Substitutions in a nanobody against an HPt domain-containing protein

The target is an HPt domain-containing protein from Zhongshania: MSQNNKHTPESIDAQLAELQKGYISKLSEKLQAIMVLWNTYTANKNDADELHKLYRAVHSVAGTSAMLNITEVHQICAEIELILLQMLNPEADEISDHTKLHQLFSQLQILRSNHDFKAMPINLNEHLS

The starting nanobody, numbered sequentially along its chain: QVQLQESGGGLVQAGGSLRLSCAGSGRTSSIGSMAWFRQAPGKEREFVSSIFWGLGITVYRDSVKGRFTIARDNAANAVYLQMNSLKPEDTAVYYCAAKDSKTLDNYWGQGTQVTVSS

Nothing here has been measured: all structures and effects on binding are computed predictions.

1. The first variant combines K99I, S101T and N106M in the binder's CDR3. In the starting design, our initial reference, Lys99 lies against target Met67, Ser101 meets target Gly63 and Met67, and Asn106 has no stable partner. The variant is classified as affinity-reducing in the prediction and is set aside. It cannot be placed reliably on the target, so its contacts are unknown. Disturbed packing around target Met67 is one possible cause.

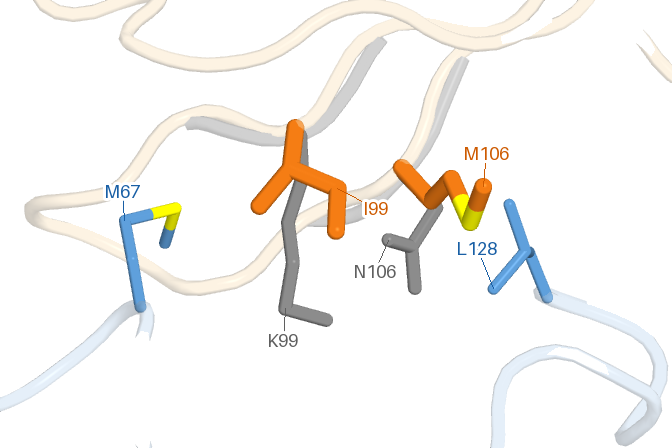
N106M and K99I are overlaid on the earlier design's pose near target Met67 and Leu128, with old side chains gray, new ones orange and target residues blue. The close-ups each come from a single predicted structure, whose polar contacts are dashed; the description keeps to bonds found in a majority of the models.

2. S33N changes a CDR1 serine that grazes target Met67, and G54Y changes a CDR2 glycine with no lasting contact. The modelled interface is plausibly more stable, and this variant becomes the reference. Asn33 reaches target Leu128, while Tyr54 lies across target His59, Gly63 and Thr64. A glycine leaves room on a helix surface for a flat ring, which may explain the gain, although the two substitutions are not tested separately.

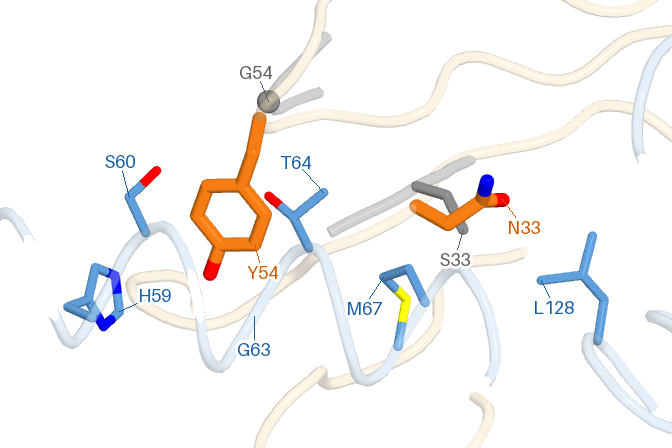
G54Y and S33N are shown with target His59, Ser60, Gly63, Thr64, Met67 and Leu128.

3. F52E and I57F both fall in CDR2, where Phe52 nestles among target Leu16, Leu19, Met67 and Leu68, and Ile57 touches target Leu19. By prediction, the pair may render the binder far less potent at binding than the reference, which stays. No dependable binding pose emerges. Burying a carboxylate among nonpolar side chains is probably costly, and a ring at binder position 57 may add crowding.

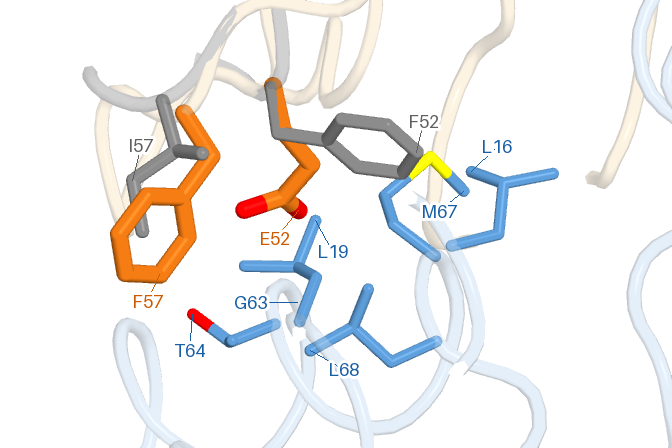
F52E and I57F are overlaid on the earlier design's pose with target Leu16, Leu19, Gly63, Thr64, Met67 and Leu68.

4. A97W and K102R alter CDR3, where Ala97 makes no consistent contact and Lys102 forms a salt bridge with target Glu81. They are predicted to render the binder more potent at binding, and both are carried forward. Trp97 rests against target His127, while Arg102 keeps the salt bridge and adds a hydrogen bond to target Tyr55. Binder Asn33 also gains target Met67, and binder Leu55 gains target Leu19 and Tyr23. The indole likely buries extra surface, and arginine's broad guanidinium group can serve two polar partners at once.

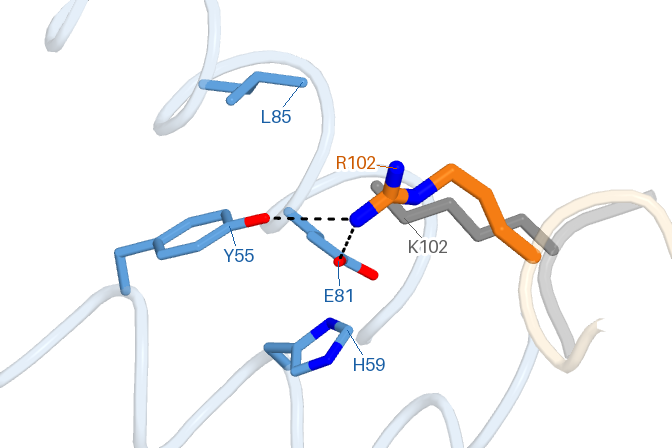
K102R is shown with target Tyr55, His59, Glu81 and Leu85.

5. L55F replaces the CDR2 leucine touching target Leu19, Tyr23 and Thr64, and K99R replaces the lysine beside target Met67. Predicted binding is judged far worse than that of the reference, so neither is kept. Phe55 reaches target Lys30 but leaves Leu19. Arg99 adds contact with target His127 and a salt bridge to Glu126, while binder Trp108 loses target Leu128. The larger side chains may disrupt packing that is worth more than the new contacts.

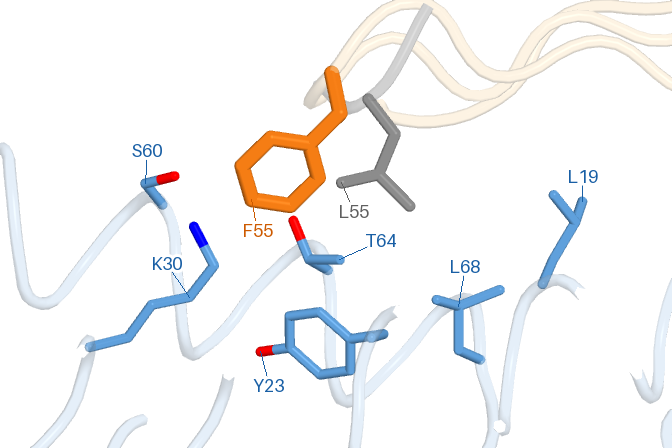
L55F is shown with target Leu19, Tyr23, Lys30, Ser60, Thr64 and Leu68.

6. G32D, I57V and V59L come together. Gly32 in CDR1 skims target Met67, while Ile57 and Val59 in CDR2 touch target Leu19 and Gln15, respectively. The computed classification is strongly affinity-reducing, and the reference stands. The variant has no trustworthy pose to inspect. A charge near target Met67 or a longer side chain at binder position 59 could be responsible.

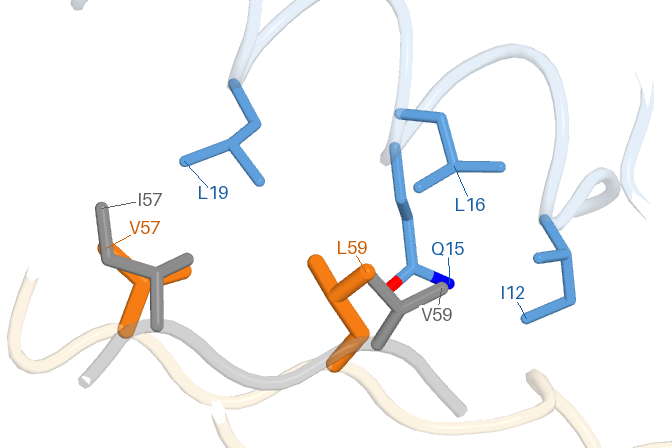
V59L and I57V are shown with target Ile12, Gln15, Leu16 and Leu19.

7. G32F replaces the glycine near target Met67, and R102N replaces the arginine bonded to target Tyr55 and Glu81. The predicted interface is plausibly much less stable, and the variant is dropped. Phe32 spreads over target His59, Ser60, Gly63, Thor64 and Met67, but binder Tyr54 loses target Gly63, and Asn102 hardly reaches target Glu81. The missing salt bridge is a likely cost, and the two binder rings may compete for one surface.

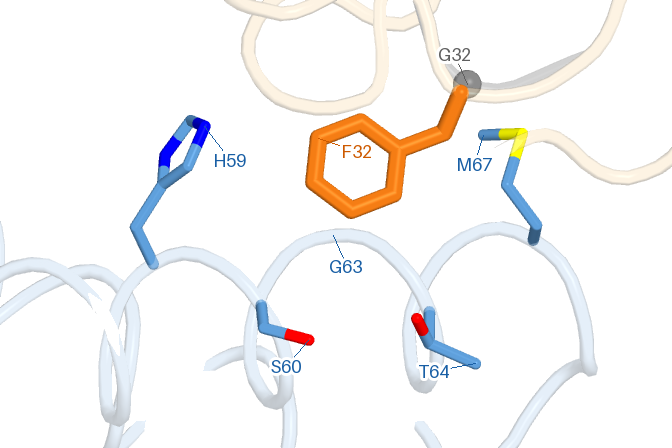
G32F is shown with target His59, Ser60, Gly63, Thor64 and Met67.

8. G32M changes the same glycine, and Y54L changes the tyrosine lying on target His59 and Gly63. The model suggests that they may render the binder less potent at binding, so the reference is unchanged. Met32 covers target His59, Gly63 and Met67, Leu54 meets only target Ser60, and binder Leu55 loses target Tyr23. Methionine on this patch apparently does not make up for the ring.

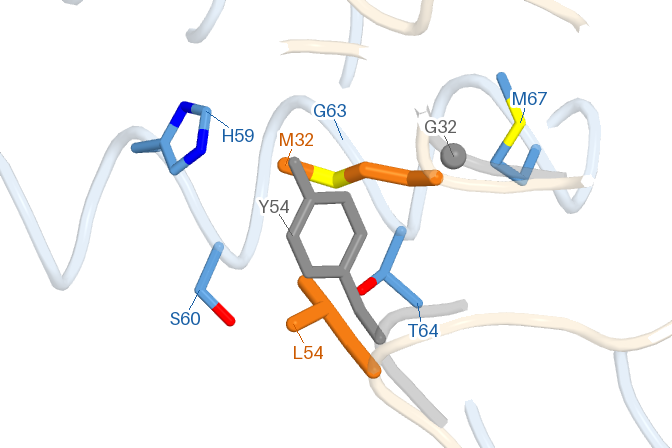
Y54L and G32M are shown with target His59, Ser60, Gly63, Thor64 and Met67.

9. Y54L, at that same tyrosine, is now paired with N106Q, whose original asparagine brushes target His127. The pair is expected to render the binder less potent at binding and is not retained. Leu54 keeps target Gly63 but loses His59, and Gln106 hydrogen-bonds to target His127. In the binder's framework, Lys65 gains a salt bridge to target Glu10 while Asp62 loses contacts with target Ser11. Both Leu54 variants fall behind, suggesting that a flat ring suits this helix better than a branched chain.

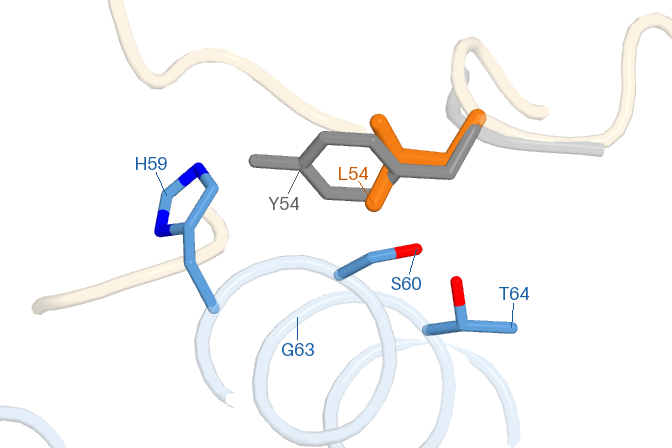
Y54L is shown with target His59, Ser60, Gly63 and Thr64.

10. W53L, I57V and T58A all lie in CDR2. Trp53 has no regular target contact, Ile57 touches target Leu19, and Thr58 only grazes target Gln15. Compared with the reference, predicted binding is judged better, and all three are carried forward. Their own contacts are unchanged, but binder Tyr54 regains target Thr64 and binder Val59 adds target Leu16. The loop may settle more closely with smaller side chains. The result also suggests that I57V was not the main liability in variant 6.

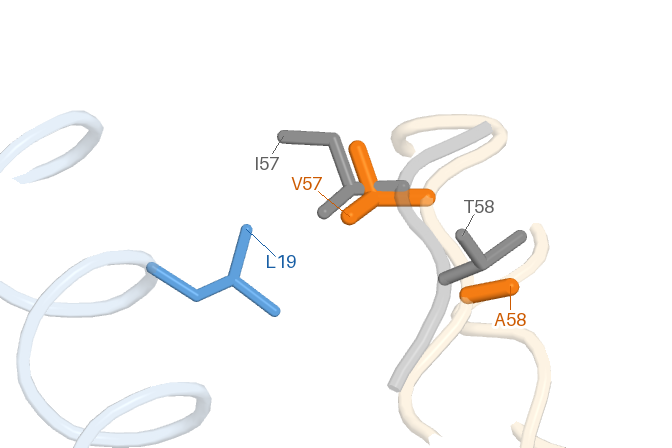
I57V and T58A are shown with target Leu19.

11. L55Y alters the leucine now touching target Leu19 and Thr64, and V59A alters the valine against target Gln15 and Leu16. The prediction classifies the variant as strongly affinity-reducing, and it is discarded. The new tyrosine adds target Tyr23 and Leu68, with a hydrogen bond to the Tyr23 backbone, but Ala59 scarcely reaches target Ile12, Gln15 and Leu16. Lost valine packing may outweigh the additions, or the ring may fit poorly, as suspected in variant 5.

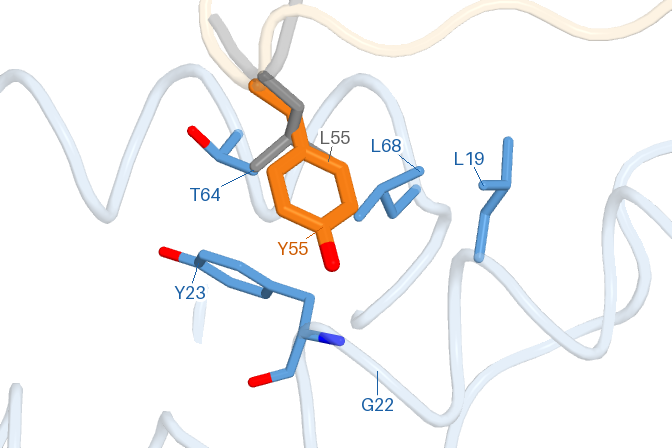
L55Y is shown with target Leu19, Gly22, Tyr23, Thor64 and Leu68.

12. V59E changes that valine on target Gln15 and Leu16, while W97Y changes the tryptophan on target His127. As modelled, the interface is plausibly far less stable, and the reference holds. The binder's placement is too uncertain to assign contacts. A carboxylate probably suits the surroundings of target Leu16 poorly, though the smaller ring at binder position 97 may contribute.

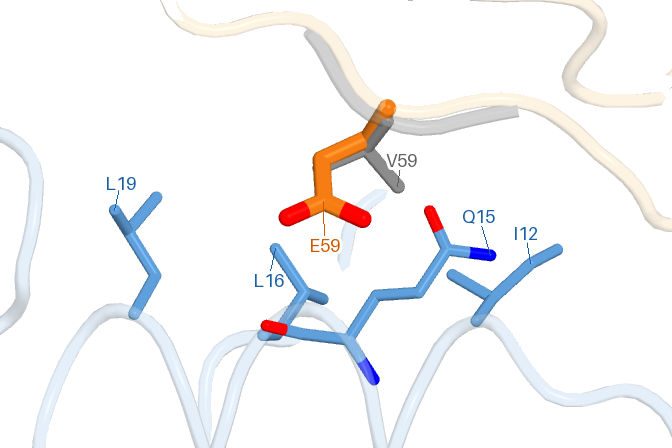
V59E is overlaid on the earlier design's pose with target Ile12, Gln15, Leu16 and Leu19.

13. F52W enlarges the ring among target Leu16, Leu19, Met67 and Leu68, and S101T adds a methyl group to the serine against target Gly63. Together they may render the binder much less potent in predicted binding, and neither is adopted. Trp52 keeps its neighbors and adds target Ile122, while Thr101 adds target Met67. However, binder Tyr54 loses target Thr64, and binder Asp62 loses its hydrogen bond to the backbone of target Ser11. Extra bulk may shift the binder away from its best fit.

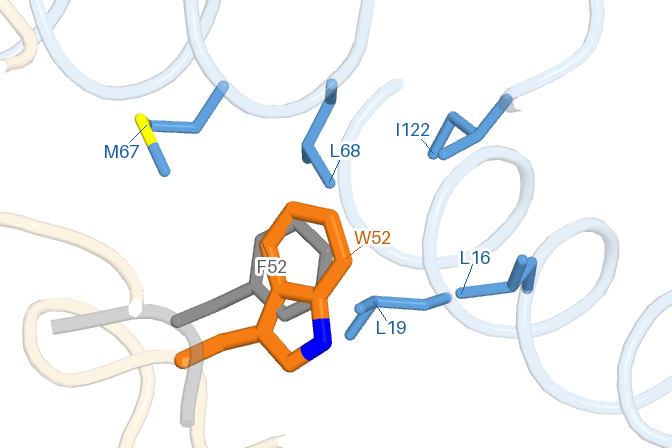
F52W is shown with target Leu16, Leu19, Met67, Leu68 and Ile122.

14. V59D replaces the valine on target Gln15 and Leu16. K99L replaces a lysine that now touches target Met67 and His127 and forms a salt bridge with Glu126. The substitutions are computed to render the binder far less potent at binding, leaving the reference in place. No reliable pose is found. Chemically, aspartate brings charge to a largely nonpolar patch and leucine cannot pair with glutamate, so either could be costly.

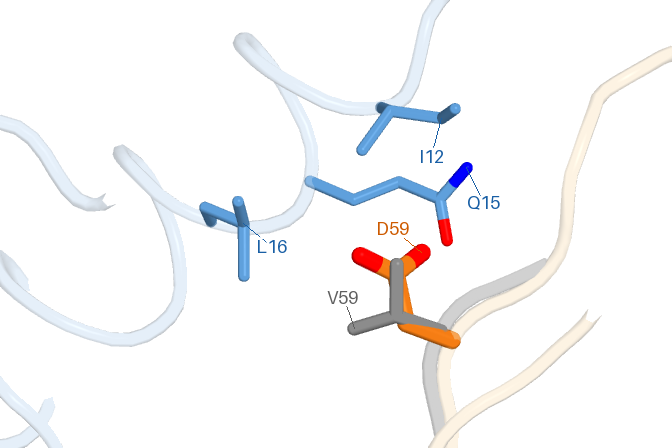
V59D is overlaid on the earlier design's pose with target Ile12, Gln15 and Leu16.

15. G32N changes the glycine skimming target Met67, and L55M changes the leucine on target Leu19 and Thor64. Modelled binding is judged worse than that of the reference, which is kept. Asn32 touches target Met67 and hydrogen-bonds to the backbone of Gly63, and Met55 adds target Tyr23 and Leu68. Meanwhile binder Tyr54 loses target Thor64, and binder Asp62 loses contacts with target Glu10. Local gains again seem to come at the expense of fit elsewhere.

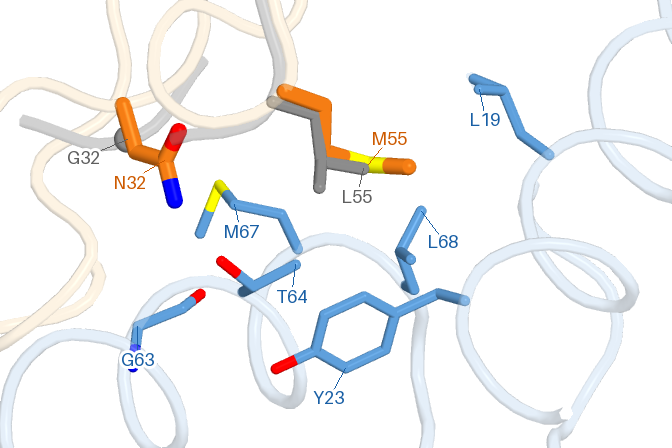
L55M and G32N are shown with target Leu19, Tyr23, Gly63, Thor64, Met67 and Leu68.

16. F52W is combined with L55I, changing the phenylalanine in the target's nonpolar cluster and the leucine on target Leu19 and Thr64. The predicted classification is affinity-reducing, and the variant is set aside. Trp52 keeps the cluster and hydrogen-bonds to the backbone of target Met67, but Ile55 loses target Leu19. Binder Tyr54 loses target His59, and binder Asp62 loses hydrogen bonds to target Glu10 and Ser11. Shape appears to matter here even when side chains remain hydrophobic.

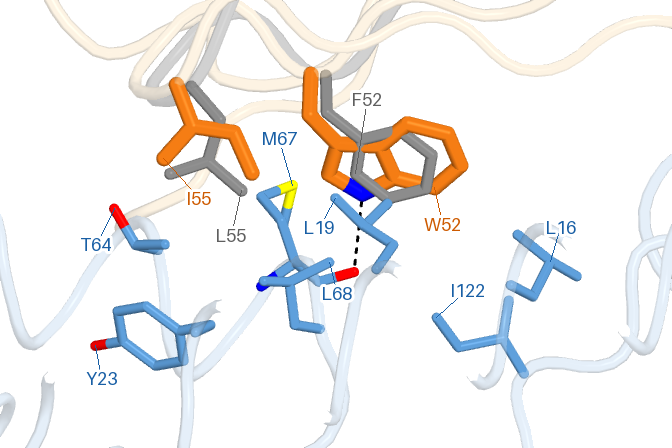
F52W and L55I are shown with target Leu16, Leu19, Tyr23, Thr64, Met67, Leu68 and Ile122.

17. D100S, S101G and N106T alter CDR3. Asp100 grazes target Met67, Ser101 sits against target Gly63, and Asn106 now hydrogen-bonds to target His127. The computed interface is plausibly less stable, so the reference stays. All three new residues make only glancing contacts. Binder Lys99 also loses its salt bridge to target Glu126, Arg102 its bond to target Tyr55, and Tyr54 its contact with target His59. The original side chains may help position the loop.

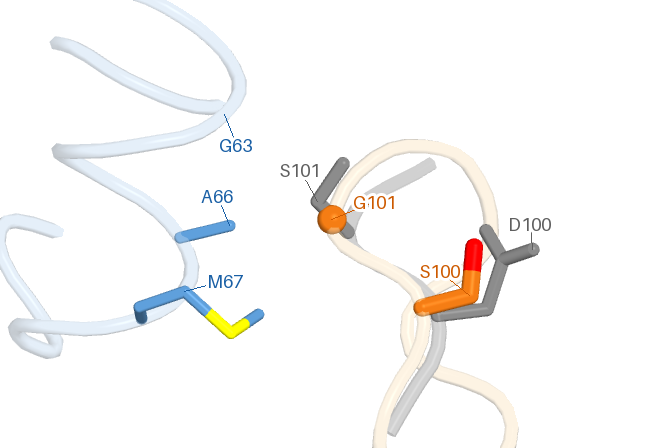
S101G and D100S are shown with target Gly63, Ala66 and Met67.

18. S30M, V59A and L104D span all three CDRs. Ser30 lightly touches target His59, Val59 rests on target Gln15 and Leu16, and Leu104 skims target Ala66, Met67 and His74. In the prediction, they may render the binder far less potent at binding, and none is kept. The model gives no settled pose. Both variants containing V59A suffer large losses, which points toward lost valine packing without isolating it.

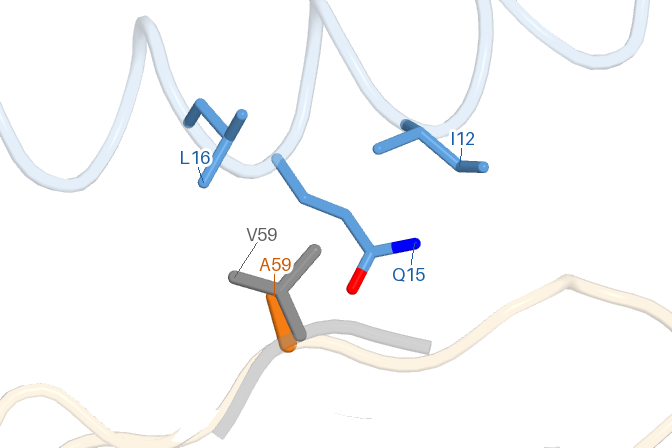
V59A is shown with target Ile12, Gln15 and Leu16.

The best design overall is variant 10, which carries S33N, W53L, G54Y, I57V, T58A, A97W and K102R. It is predicted to bind far better than the starting nanobody, and its interface is modelled with confidence.

Its sequence is: QVQLQESGGGLVQAGGSLRLSCAGSGRTSSIGNMAWFRQAPGKEREFVSSIFLYLGVAVYRDSVKGRFTIARDNAANAVYLQMNSLKPEDTAVYYCWAKDSRTLDNYWGQGTQVTVSS

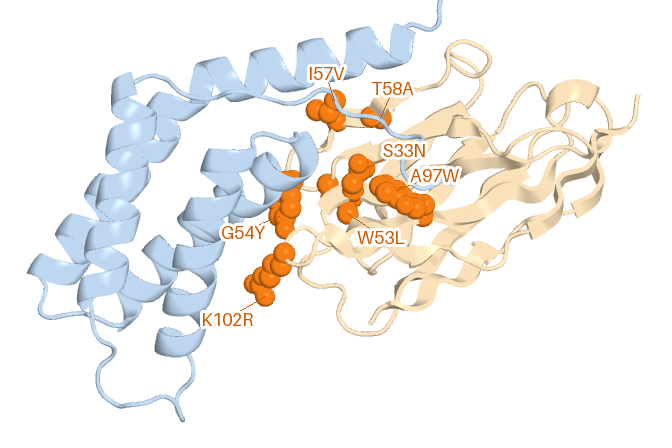
The whole final complex is shown with the target pale blue, the binder pale orange and the side chains that differ from the start as orange spheres.

The predictions favor a closely fitted hydrophobic center in CDR2: Phe52 among target Leu16, Leu19, Met67 and Leu68, Leu55 and Val57 against target Leu19, and Val59 on target Gln15 and Leu16. Beside it, they favor a flat ring, Tyr54, over target His59, Gly63 and Thr64, with Asn33 of CDR1 against target Met67.

In CDR3, the preferred design pairs positive side chains with the target's glutamates, Lys99 with Glu126 and Arg102 with Glu81, and Arg102 also hydrogen-bonds to target Tyr55. A small Ser101 meets target Gly63, while aromatic Trp97 and polar Asn106 engage target His127. The binder's framework completes the surface, with Phe37, Arg45 and Trp108 on target Leu128, Phe47 on target Ile12 and Leu124, and Arg61 and Asp62 around target Glu10.

The predictions disfavor acidic residues at binder positions 52 and 59, resizing Val59, enlarging Phe52 or Gly32, replacing Leu55 or Lys99, and giving up the ring at 54 or the charge at 102. Every variant changes several residues, so these preferences are inferences, firmest where different combinations agree. Against this target, added contacts tend to improve predicted binding only when the existing fit is preserved.